# Design review: a minibinder for a Devosia SleB domain protein

The starting design was a helical minibinder of 86 residues, set against a cell wall hydrolase SleB domain-containing protein from Devosia.

Target sequence: MTPDLLAAYVASGYQPTAKRAEVANAERDCLAQAIYHEARGESAAGQLAVANVIVNRARSSKYPSSLCGVIYQGAKNGRYRCQFTFACDGRDDAPGERQAWARSMALAKDVYAEYATGEEIGAVPDNALFYHTTNVRPSWAYTYSRVAEVGSHIFYAPN

Starting design: MSELEKLKRKIERNVLFTPEIKEILLEMVENLEENPDEIVETIKKVLIKLVVKGFSGEDIHEVRRLLAKFLEKNGSKEDFEKIFLQ

Structure prediction before any mutation:
């Protein structure tokens, strides 16, 4: 194949397979659920910071290598996933809850695109692996380096 | 961090690439470090290699996207045209 034909082939704008799309959808859904449960009341910056920690974990050898793996780490093998999607468990939340879910899904799509292609998220340092809300004082926080505060969350990296 | 070190990180972190593609691309980065004047030939050889080895259009598209983004920052318009346009 000549270089010109190869370049034309590469420039064709090829679309992803159904299987790759299915994997991406599952990963985005897991991420959206985590953002919703952990940060739905935060600003966009706070939500991005929480999502950034999940990505940092998935990129770390200390954690599972997928977003769903990180988010479900230590969880029981469940037959039903509604505990992470309050909208499907029969809660008739105010329109703000539906808007919070829509925001979480939109952000998850953007973050997944950056995660999947190896890009930096940029909301917290790449080594930030832990966080807690400002209204608690967990004992593990003394063992780690405080690296950011965004909204109601404080972020930490290992020493 | 050099632009080639940044490219290496993006390759290593990419979850869409198979291990074989990552190996090919990391070898490409080594070749670019050793022969920076041969960017066009090095990238063309990689793209041809992927087609010849029978990688999917989906995989080749993702490699093309990575390399086009790299060339946008680090190459000339002529280099981009020689690689990606007829």

The binder's first helix and the following loop lay along target residues Tyr115 to Glu119 and reached Asp126. Its fourth helix covered the target's N-terminal region from Tyr9 to Arg20, while its third touched target Met1 and Leu6.

No binding measurements entered this review; every structure and outcome was predicted. Each mutant was built from and compared with the reference, the best design up to that point.

## 1. Arg13Trp and Asn14Glu

Binder Arg13, in helix 1, formed a salt bridge with target Asp126 and lay against Arg59 and Gly118; the neighboring loop residue Asn14 touched target Thr117. With both replacements, predicted affinity fell sharply. The mutant could not be placed reliably. It may have suffered from losing the bridge and adding an acid near an acidic surface.

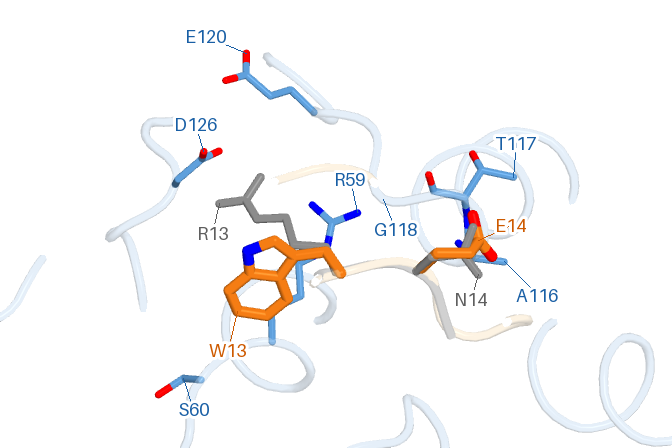
Arg13Trp and Asn14Glu laid onto the reference pose, with old side chains gray, new ones orange, and target residues, including Arg59, Thr117 and Asp126, blue. In every panel, a dashed line is a polar contact in that particular model; the text follows the consensus of the predictions, so the two can differ.

## 2. Arg9His and Glu58Ser

Binder Arg9, in helix 1, paired with target Asp126. Glu58, in helix 4, bridged to target Arg20, touched Tyr14 and Pro16, and hydrogen-bonded to the Thr17 backbone. The mutant's predicted binding trailed the reference's by far. No dependable pose emerged, but both shorter side chains probably gave up salt bridges.

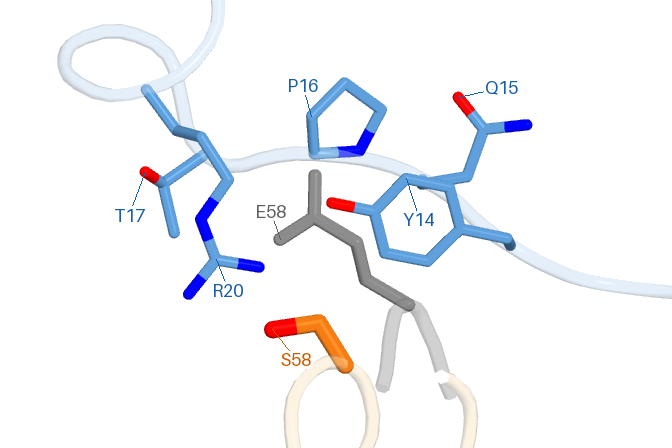
Glu58Ser beside target Tyr14, Pro16, Thr17 and Arg20.

## 3. Val15Ile and Leu16Lys

Both binder loop residues rested on target Ala116; Val15 also shared a backbone hydrogen bond with it and touched target Tyr115. The modelled effect was a much looser hold. Placement was uncertain, though extra bulk and a new charge may have disturbed this nonpolar contact.

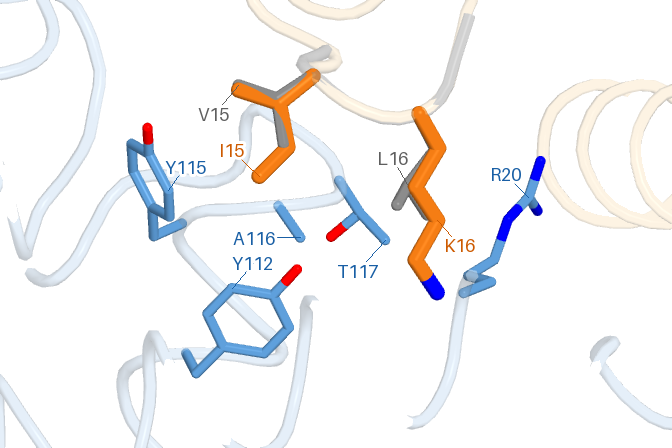
Val15Ile and Leu16Lys overlaid on the reference pose near target Arg20, Tyr115 and Ala116.

## 4. Asn14Phe, Glu58Leu and Asp59Asn

Binder Asn14 touched target Thr117, while Glu58 and Asp59 of helix 4 both paired with target Arg20. Against the reference, computed binding was judged far worse. The pose was unresolved; removing both acidic partners of Arg20 was a plausible cause, inseparable from the loop replacement.

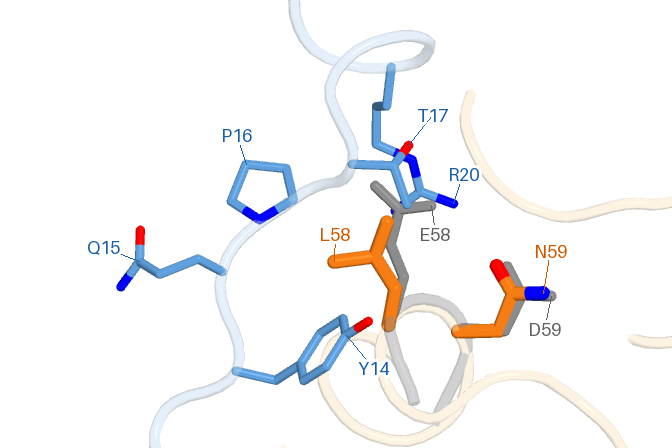
Glu58Leu and Asp59Asn overlaid on the reference pose near target Tyr14, Thr17 and Arg20.

## 5. Val15Ala and Ile60Asp

Binder Val15 met target Tyr115 and Ala116, and Ile60, in helix 4, lay against target Tyr9. Predicted affinity was diminished. Ala15 kept the loop's contacts, including the backbone bond, but Asp60 had no lasting partner. The binder shifted, bringing its Ala68 onto target Tyr9 and its Glu72 onto target Met1 and Leu6. Exchanging a hydrophobic contact for a charge may have been the larger cost.

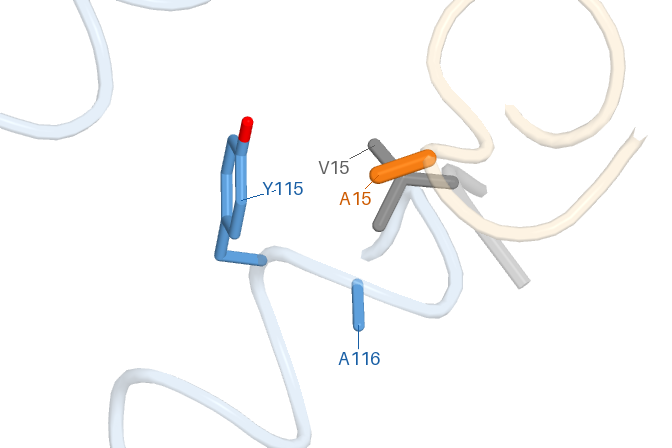
Val15Ala beside target Tyr115 and Ala116.

## 6. Lys10Pro, Leu16Gln and Arg64Leu

Binder Lys10 paired with target Glu119, Leu16 touched target Ala116, and Arg64, in helix 4, touched target Val10. When these replacements went in, expected affinity dropped steeply. There was no trustworthy pose. Proline could have distorted helix 1 besides removing a salt bridge, although its effect was not isolated.

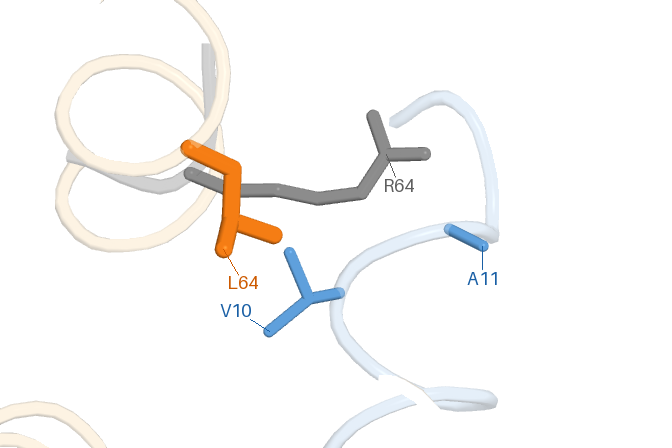
Arg64Leu overlaid on the reference pose near target Val10 and Ala11.

## 7. Val15Ile, Leu16Val and Ile60Leu

The binder's Val15 and Leu16 covered target Ala116, and its Ile60 met target Tyr9. Modelled binding fell short of the reference's, and the mutant's position remained uncertain. All three replacements stayed hydrophobic, suggesting that shape mattered at one or more of these sites.

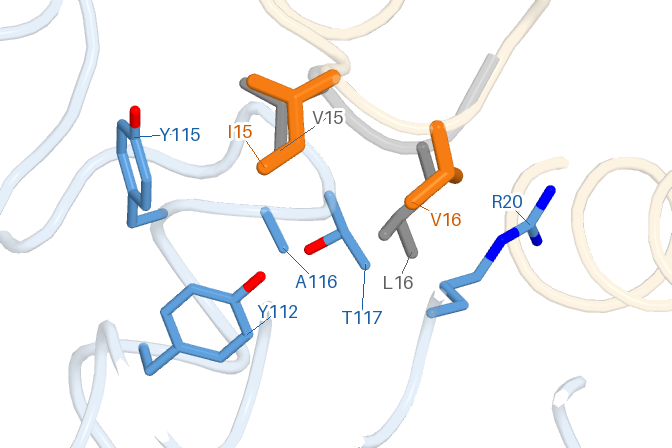
Val15Ile and Leu16Val near target Tyr112, Tyr115 and Ala116.

## 8. Leu16Phe, Glu58Ala and Lys69Leu

Binder Leu16 touched target Ala116; in helix 4, Glu58 and Lys69 bridged to target Arg20 and Glu119, respectively. The predicted effect was a looser hold. New contacts could not be assigned, but the loss of two charge pairs offered a likely explanation.

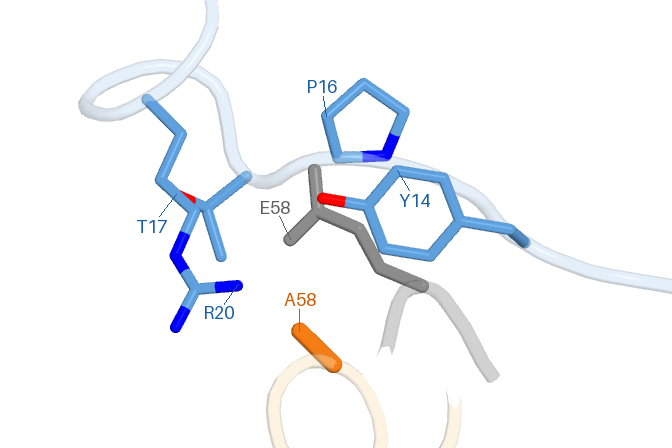
Glu58Ala beside target Tyr14, Pro16, Thr17 and Arg20.

## 9. Asn14Phe, Arg64Met and Gln86Arg

Binder Asn14 and Arg64 touched target Thr117 and Val10, respectively; the binder's terminal Gln86 had no regular partner. Computed binding was judged much worse than the reference's. With no reliable pose, the cause stayed open, although phenylalanine might have crowded the loop.

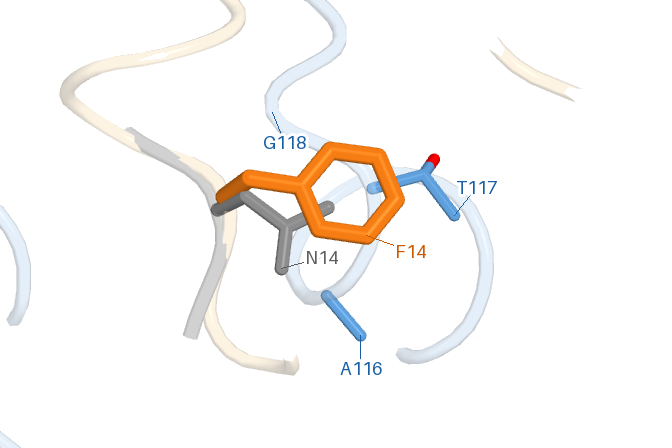
Asn14Phe beside target Ala116, Thr117 and Gly118.

## 10. Arg13Lys and Arg64Ser

Binder Arg13 reached target Asp126, Arg59 and Gly118, while binder Arg64 rested on target Val10. Predicted affinity was greatly diminished, and no clear binding arrangement emerged. Lysine kept the charge but perhaps lacked arginine's reach, and serine may have been too short to pack against the target.

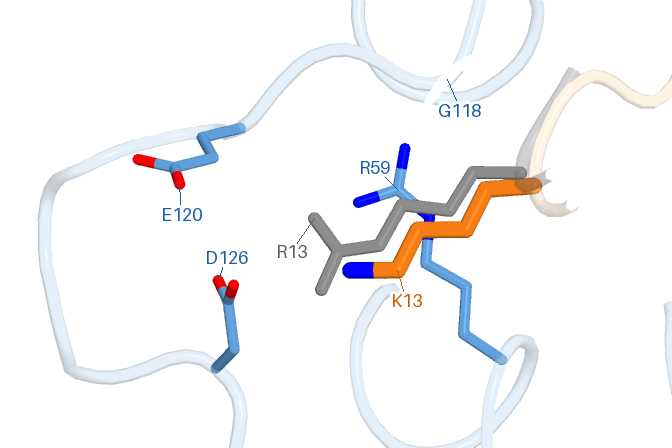
Arg13Lys among target Arg59, Gly118, Glu120 and Asp126.

## 11. Leu16Phe and Leu85Tyr

Binder Leu16 lay on target Ala116, whereas Leu85, in the binder's tail, made no consistent contact. With both replacements, predicted affinity held about level, and the reference stayed. Phe16 touched target Ala116 and Arg20, and Tyr85 grazed target Leu5 and Tyr9. This apparent tolerance of phenylalanine pointed to the other replacements as the trouble in mutant 8.

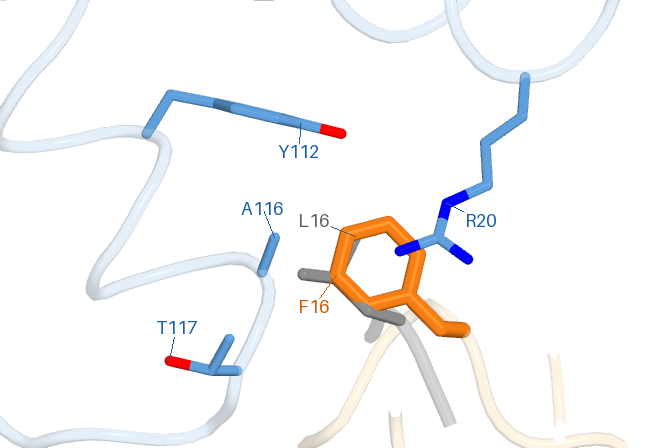
Leu16Phe near target Arg20, Tyr112 and Ala116.

## 12. Asn14Val, Lys69Leu and Phe84His

Binder Asn14 touched target Thr117, Lys69 paired with target Glu119, and Phe84, in helix 5, had no stable contact. Predicted binding lagged behind the reference's. Val14 still met Thr117, joined by binder Arg65, but neither Leu69 nor His84 engaged the target, and binder Leu16 left target Ala116. The missing bridge and loop contact probably contributed.

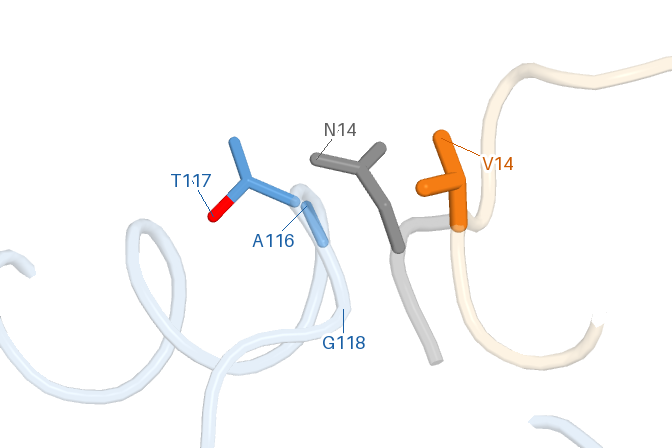
Asn14Val beside target Ala116, Thr117 and Gly118.

## 13. Arg64Lys and Glu81Leu

Binder Arg64 lay on target Val10, and Glu81, in helix 5, had no persistent partner. The modelled hold became tighter, and this mutant became the reference.

The pose shifted: Lys64 now met target Tyr9, while Leu81 only brushed target Leu5. Binder Arg65, Phe80 and Phe84 gained contacts with target Val10, Leu6 and Tyr9, respectively. Drawing helix 5 onto this hydrophobic patch likely helped, though neither replacement could be credited alone.

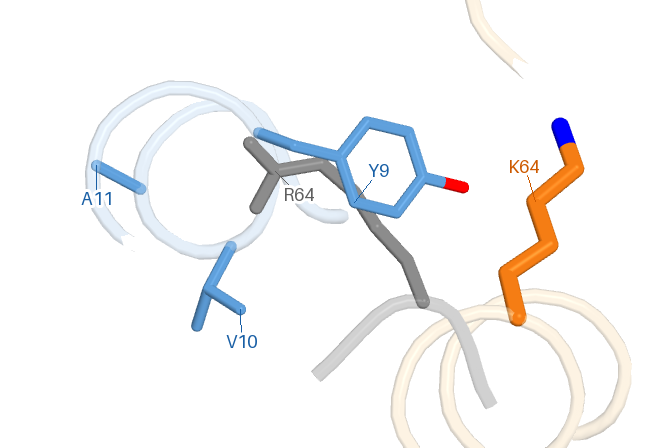
Arg64Lys beside target Tyr9, Val10 and Ala11.

## 14. Leu47Ile, Gly57Ser and Glu62Asp

In the new reference, binder Leu47 (helix 3) and Gly57 (helix 4) made no sustained contact, and Glu62 (helix 4) only grazed target Arg20. Computed binding was judged better, and all three replacements were carried forward.

Asp62 formed a salt bridge with Arg20, while binder Asp59 lost its own. Ser57 brushed target Tyr14, and Ile47 remained unengaged. Binder Glu58 gained a hydrogen bond to target Tyr14 but left Pro16. The shorter acid may have allowed a better polar arrangement around Arg20.

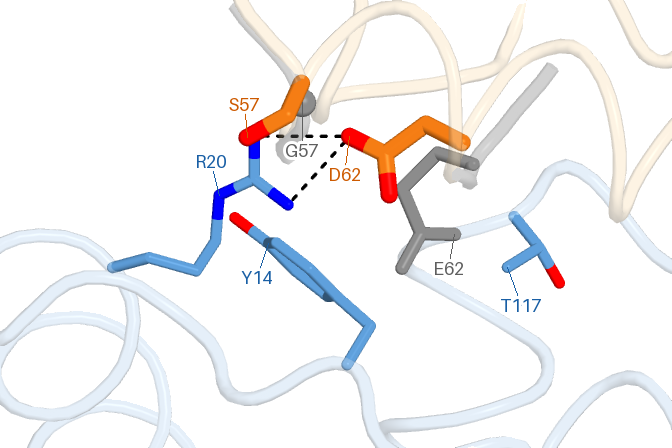
Glu62Asp and Gly57Ser near target Tyr14, Arg20 and Thr117.

## 15. Leu16Ile, Ala68Ile and Leu71Gln

Binder Leu16 now touched target Arg20 and Ala116. In helix 4, Ala68 skimmed target Met1 and Leu6, and Leu71 had no regular target contact. Expected affinity was much diminished.

The binder moved: Ile16 kept only Ala116, and neither Ile68 nor Gln71 engaged the target. Binder Glu58 regained target Pro16 but lost packing and a hydrogen bond with Thr17, and binder Phe80 left target Tyr9. The isoleucines, branched near the backbone, may have fitted poorly, or glutamine may have unsettled the binder's own packing.

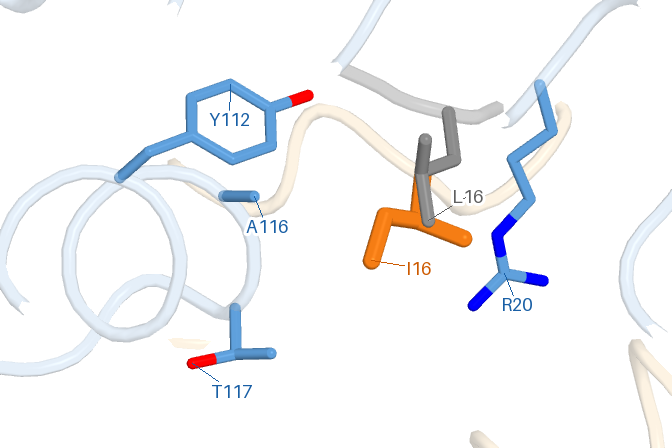
Leu16Ile near target Arg20, Tyr112 and Ala116.

## The final design and what the target wants

Mutant 14 was the best overall, with predicted binding far better than the start's and a confidently modelled interface. It carried Leu47Ile, Gly57Ser, Glu62Asp, Arg64Lys and Glu81Leu.

Final design: MSELEKLKRKIERNVLFTPEIKEILLEMVENLEENPDEIVETIKKVIIKLVVKGFSSEDIHDVKRLLAKFLEKNGSKEDFLKIFLQ

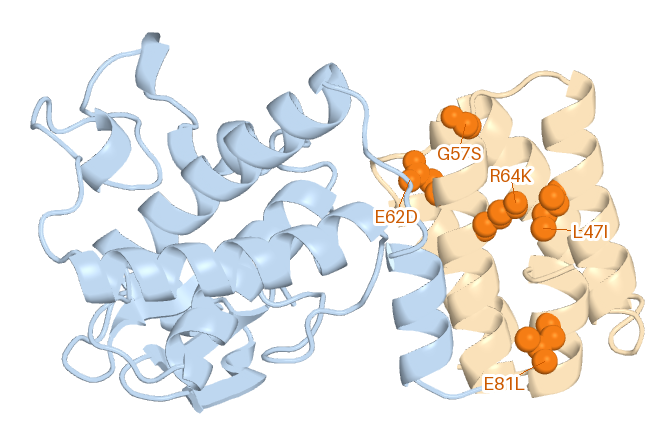
The final complex, with the target pale blue, the binder pale orange, and side chains differing from the start as orange spheres.

The predictions favored basic binder residues facing the target's acids: Arg9 and Arg13 toward Asp126, and Lys10 and Lys69 toward Glu119. Beside them, they favored a binder loop of Asn14, Val15 and Leu16 along target Tyr115 to Thr117, with phenylalanine apparently tolerated at position 16.

Around target Arg20, they favored acids at binder positions 58 and 62, with Glu58 also hydrogen-bonding to target Tyr14 and Thr17. The target's N-terminal patch was best covered by binder Lys64, Phe80 and Phe84, all against target Tyr9.

The predictions disfavored removing the salt-bridging charges, putting proline in helix 1 or an acid at position 60, and placing polar or beta-branched side chains at position 16. Because every mutant combined replacements, these preferences for individual positions remained inferences.